Designing a minibinder against an ArsR-family regulatory protein

The binder covers a surface made of two neighbouring patches: a pair of strands and their connecting loop, rich in aromatic side chains, and a more polar helical region. The target is an ArsR-family regulatory protein from Bacillota, possibly a single domain of it.

Target sequence: MANRGEDDMNLLPALKALADENRLKIIVLLRRENYCVNALAHRLELSEAAISQHLKVLREADLVVGEKISYWVHYHVKEQNLKKIGLMLENLEDHIDVPPECQEDHERDCCN

Starting binder, 92 residues: SMSEEQRKLKEKFYKAMDEALKIIEEALKKGEISEETAKKVKNLMGIFQGMGPRGHAAMINFVKKYGDKLSPKEFVEKLKAFLEGYIAAQNQ

All structures and binding effects here are computational judgements from a structure prediction model, not measurements. Replacements are always in the binder, and each design is built from and compared with the parent, the highest-ranked sequence up to that point.

Initially, the binder's first two helices gather around target Tyr71, Trp72 and His74, while the second also reaches target Asn38 and His42.

The first design combines Lys10Gln and Asn43Lys, and predicted binding is reduced. In the parent, Lys10 forms a salt bridge with target Glu33, and Asn43 hydrogen-bonds to target Asn38. Either loss could matter, but the new complex is too uncertain to show which.

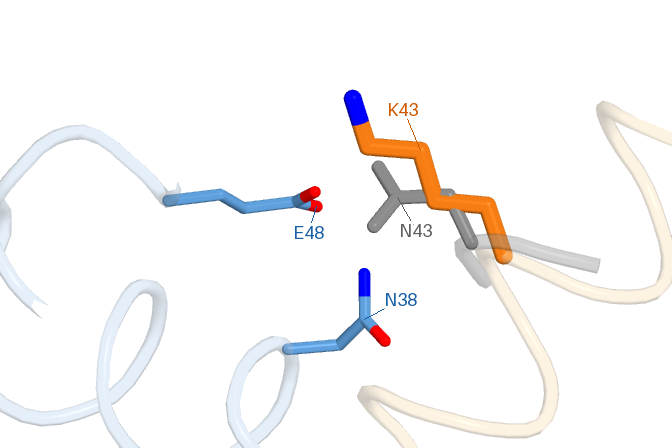
Asn43Lys near target Asn38 and Glu48, with the old side chain gray, the new one orange and target residues blue. In every panel, a dashed line is a polar contact in that particular model; the text counts only contacts that most of the models share.

Met17Gln, Asn43Tyr, Met45Val and Gln49Leu together score below the parent, with no reliable placement of the binder. Met17, Met45 and Gln49 normally lie against target Trp72. A more polar residue at 17 and a shorter one at 45 may cover that ring less well, and leucine cannot keep Gln49's hydrogen bond to target His74.

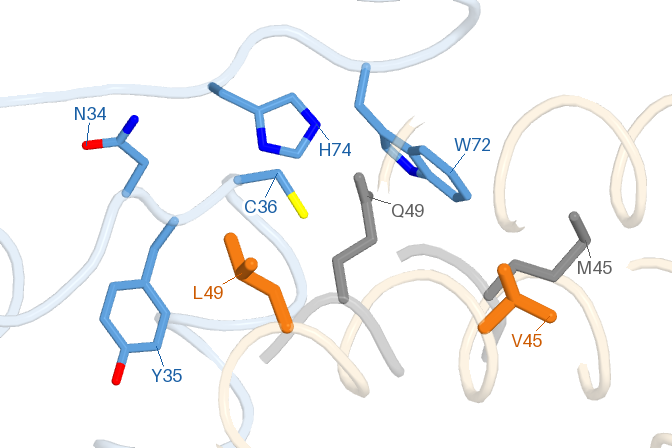
Gln49Leu and Met45Val with target Asn34, Tyr35, Cys36, Trp72 and His74.

With Met17Leu and Asn91Asp, predicted binding is improved. Leucine preserves the hydrophobic contact with target Trp72. On the fourth helix, Asn91 only grazed target His42, whereas aspartate, a strong acceptor, hydrogen-bonds to it. That may explain the gain, though neither replacement is tested alone. Binder Tyr14 loses its hydrogen bond to target His74, and Asn43 now bonds to target Glu48. This design becomes the parent.

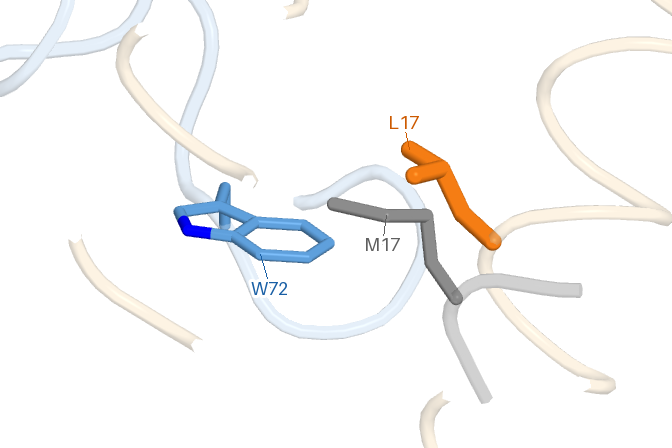
Met17Leu beside target Trp72.

Tyr14Leu, Leu17Phe, Asn43Tyr and Asp91Lys bring a large predicted loss. They remove the aromatic ring lying against target Ile69 and His74, add bulk beside target Trp72, and replace the partners of target Glu48 and His42. No dependable complex emerges to separate these effects.

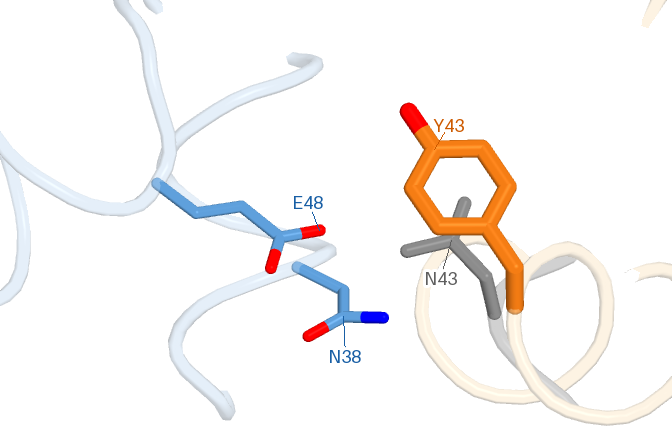
Asn43Tyr near target Asn38 and Glu48.

The combination of Gln49Tyr, Gly50Met, Gly52Tyr and Asp91Ser is predicted to be severely damaging, and the binder's position becomes uncertain. Gly50 sits at the end of the second helix, brushing target Tyr35 and Ala39, and Gly52 is in the following loop. Large side chains could crowd this turn, while the residues bonded to target His74 and His42 are also replaced.

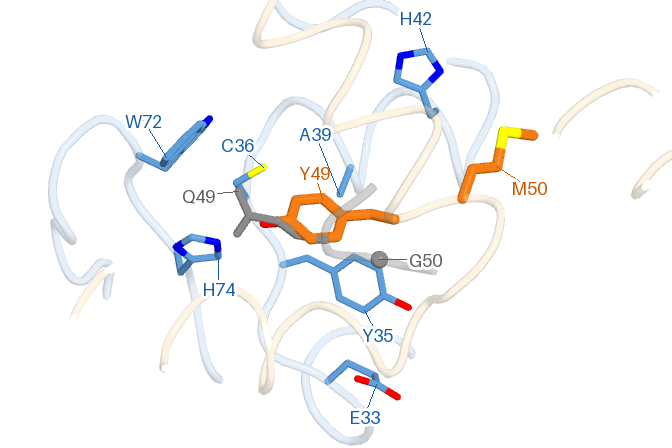
Gln49Tyr and Gly50Met with target Glu33, Tyr35, Cys36, Ala39, His42, Trp72 and His74.

Asn43Arg with Gly55Ala gives a predicted gain. Where asparagine offered a hydrogen bond, the long, positive arginine rests against target Glu48 and forms a salt bridge. Binder Lys42 also gains a backbone hydrogen bond to target Trp72. Like the glycine before it, Ala55 makes no lasting target contact, but it may stabilize the third helix. Both replacements are carried forward.

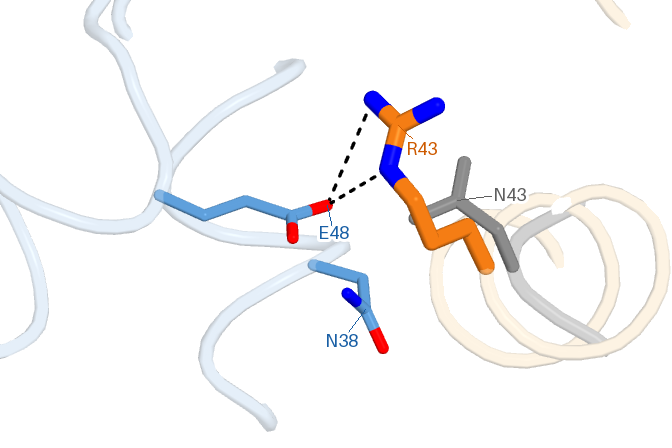
Asn43Arg near target Asn38 and Glu48.

Lys42Glu and Ile47Leu score far below the parent, leaving no trustworthy binding arrangement. Lys42 lays its long side chain against target Tyr71, and Ile47 fits against target Asn38 and His42. Glutamate shortens the first and reverses its charge, while leucine shifts the branch point of the second; either might spoil the fit.

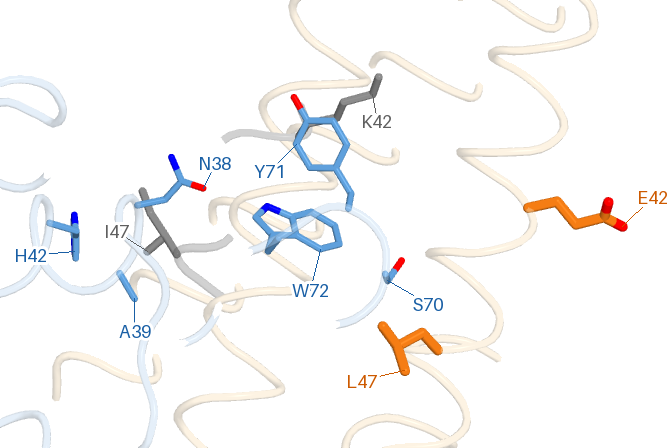
Lys42Glu and Ile47Leu overlaid on the parent's pose, with target Asn38, Ala39, His42, Ser70, Tyr71 and Trp72.

For Lys10Met, Arg43Asp, Gly50Asp and Tyr86Phe, predicted binding is sharply reduced. Met10 loses the salt bridge to target Glu33. Asp43 hydrogen-bonds to target Asn38 but puts a negative charge near target Glu48, a likely repulsion. Position 86 stays out of contact. New interactions do appear: Asp50 meets target Tyr35 and Ala39, Tyr14 meets target Ser70, and Lys39 pairs with target Glu48. Added contacts do not guarantee a better prediction.

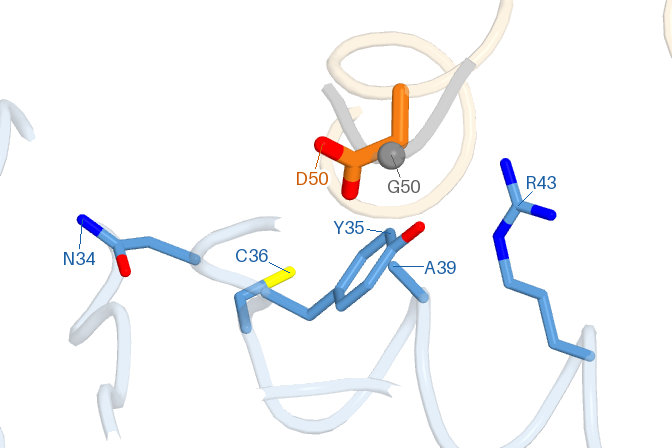
Gly50Asp with the target's Asn34, Tyr35, Cys36, Ala39 and Arg43.

Met2Leu and Phe48Met leave predicted binding essentially unchanged. Both keep hydrophobic character at helical positions that do not engage the target before or after. The parent is retained.

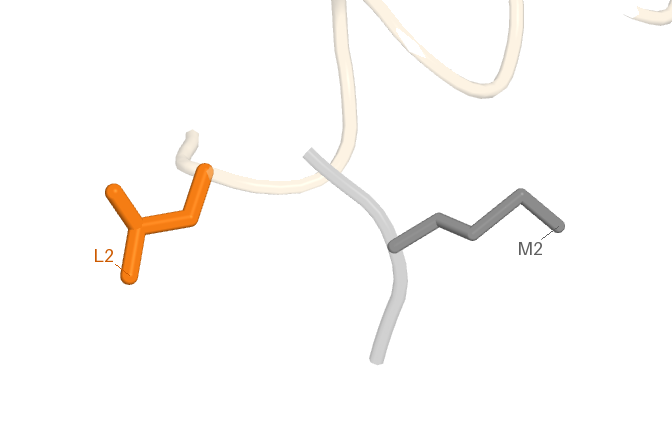
Met2Leu, with the old binder overlaid on the new pose and no target residue close enough to draw.

Leu21Arg, Arg43Phe and Ile47Val produce a steep predicted loss. Arginine brings charge to the spot where Leu21 nestles against target Tyr71 and Trp72, phenylalanine cannot form a salt bridge with target Glu48, and valine shortens the side chain facing target Asn38 and His42. These explanations are inferences, since the complex is not reliably modelled.

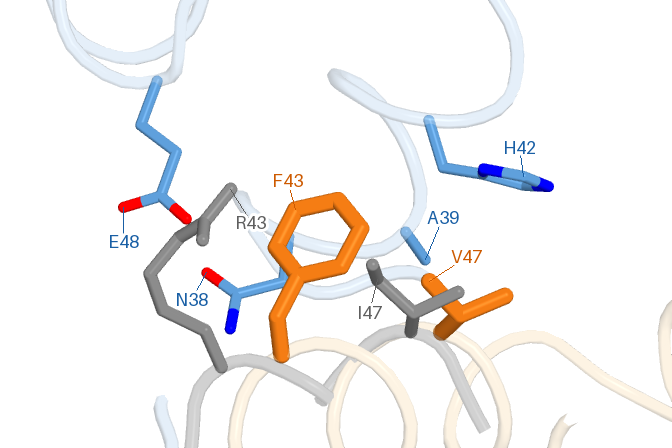
Arg43Phe and Ile47Val with target Asn38, Ala39, His42 and Glu48.

A design with Leu17Ile, Leu21Thr and Arg43Pro scores far below the parent and has no settled pose. The leucines beside target Trp72 give way to beta-branched residues, which suit helices less well. Proline removes the charge facing target Glu48 and may distort the second helix.

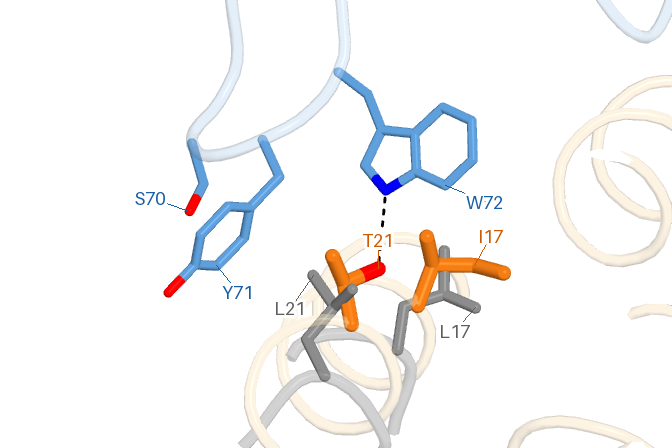
Leu21Thr and Leu17Ile with target Ser70, Tyr71 and Trp72.

Tyr14Glu plus Ile47Glu is predicted to be highly damaging. The old side chains cover target Ile69 and His74, and target Asn38 and His42, respectively. Burying carboxylates there would probably be costly, although the model offers no convincing complex to inspect.

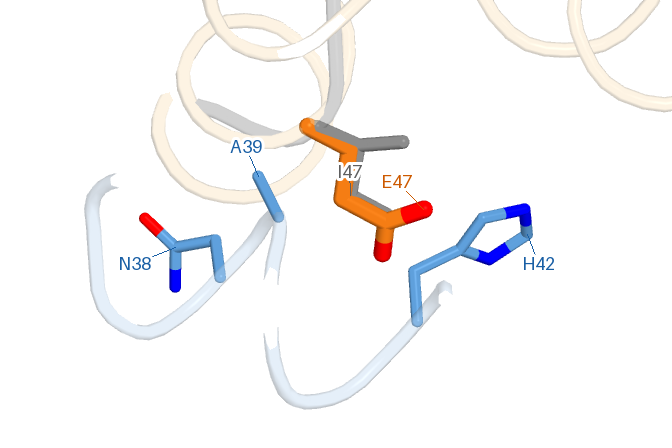
Ile47Glu overlaid on the parent's pose, with target Asn38, Ala39 and His42.

Phe13Leu, Met51Leu and Gln90Ala are together predicted to be advantageous. None of these positions holds a steady contact with the target in either design, though nearby Asp91 now also presses against target His42. A subtle adjustment of the binder's own packing is possible. This design is the new parent.

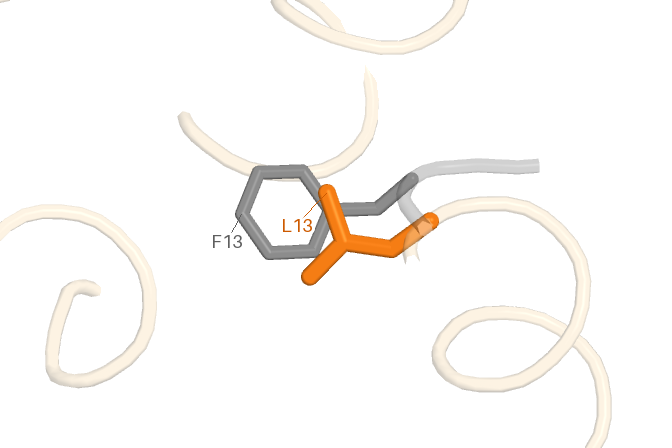
Phe13Leu, with no target residue near enough to draw.

Met2Leu paired with Glu19Lys is predicted to be tolerated, scoring about level with the parent. Both first-helix positions stay clear of the target, which may be why even a charge reversal matters little. Neither replacement is kept.

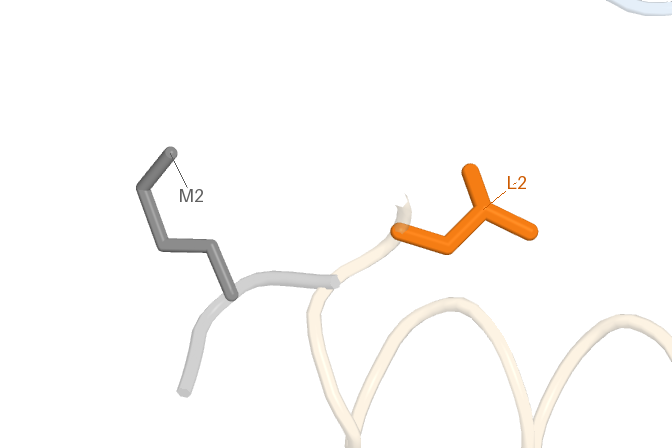
Met2Leu, with the old binder superimposed on the new pose and no target residue within drawing range.

With Gln49Trp and Ile87Gln, predicted binding is greatly reduced and the binder has no well-defined placement. Gln49 lies against target Trp72 and His74 and hydrogen-bonds to the latter, a fit that bulky tryptophan may be unable to reproduce. Ile87 only skims target His42, but a polar residue there might disturb the fourth helix.

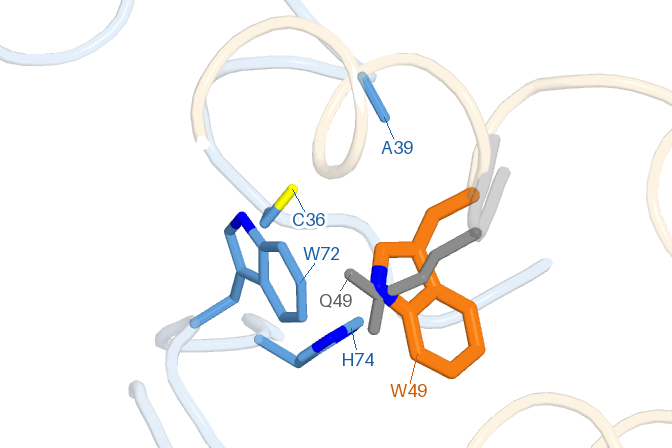
Gln49Trp with target Cys36, Ala39, Trp72 and His74.

Lys8Arg, Ile23Val, Phe48Met and Gly67Ala score above the parent and are kept. None of these positions engages the target before or after, and Asp91 loses its extra packing against target His42 while keeping the hydrogen bond. The contacts do not explain this gain.

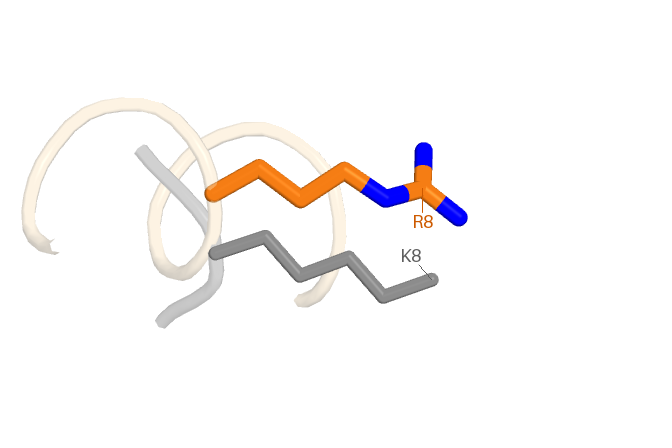
Lys8Arg, with no target residue close enough to draw.

This last design is the best overall, with a confidently modelled interface and predicted binding far above the start. It carries Lys8Arg, Phe13Leu, Met17Leu, Ile23Val, Asn43Arg, Phe48Met, Met51Leu, Gly55Ala, Gly67Ala, Gln90Ala and Asn91Asp.

Final binder: SMSEEQRRLKEKLYKALDEALKVIEEALKKGEISEETAKKVKRLMGIMQGLGPRAHAAMINFVKKYADKLSPKEFVEKLKAFLEGYIAAADQ

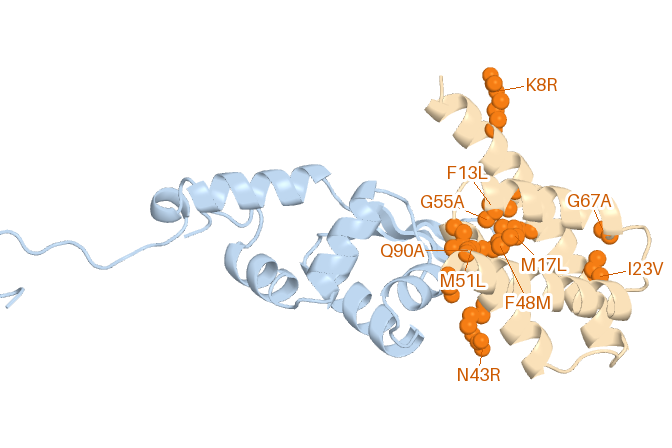
The final complex, with the target pale blue, the binder pale orange and side chains that differ from the start as orange spheres.

The predictions favor a hydrophobic cradle for target Trp72, made from binder Leu17, Leu21 and Met45. Around it, Tyr14 covers target Ile69, Asp18 hydrogen-bonds to target Ser70, Lys42 lies along target Tyr71, and Gln49 hydrogen-bonds to target His74. On the helical patch, they favor Ile47 against target Asn38 and His42, an acceptor such as Asp91 for target His42, and arginine at 43 for target Glu48. Positive charge alone may not suffice at 43, since the design containing lysine there scored below its parent.

Because replacements always came in groups, these preferences are inferred. The predictions argue against new charges at binder positions 14, 21 and 47, an acid at 42 or 43, proline in the second helix, and replacing Gln49 with a hydrophobic or aromatic residue. Modest changes away from the interface remain worth exploring.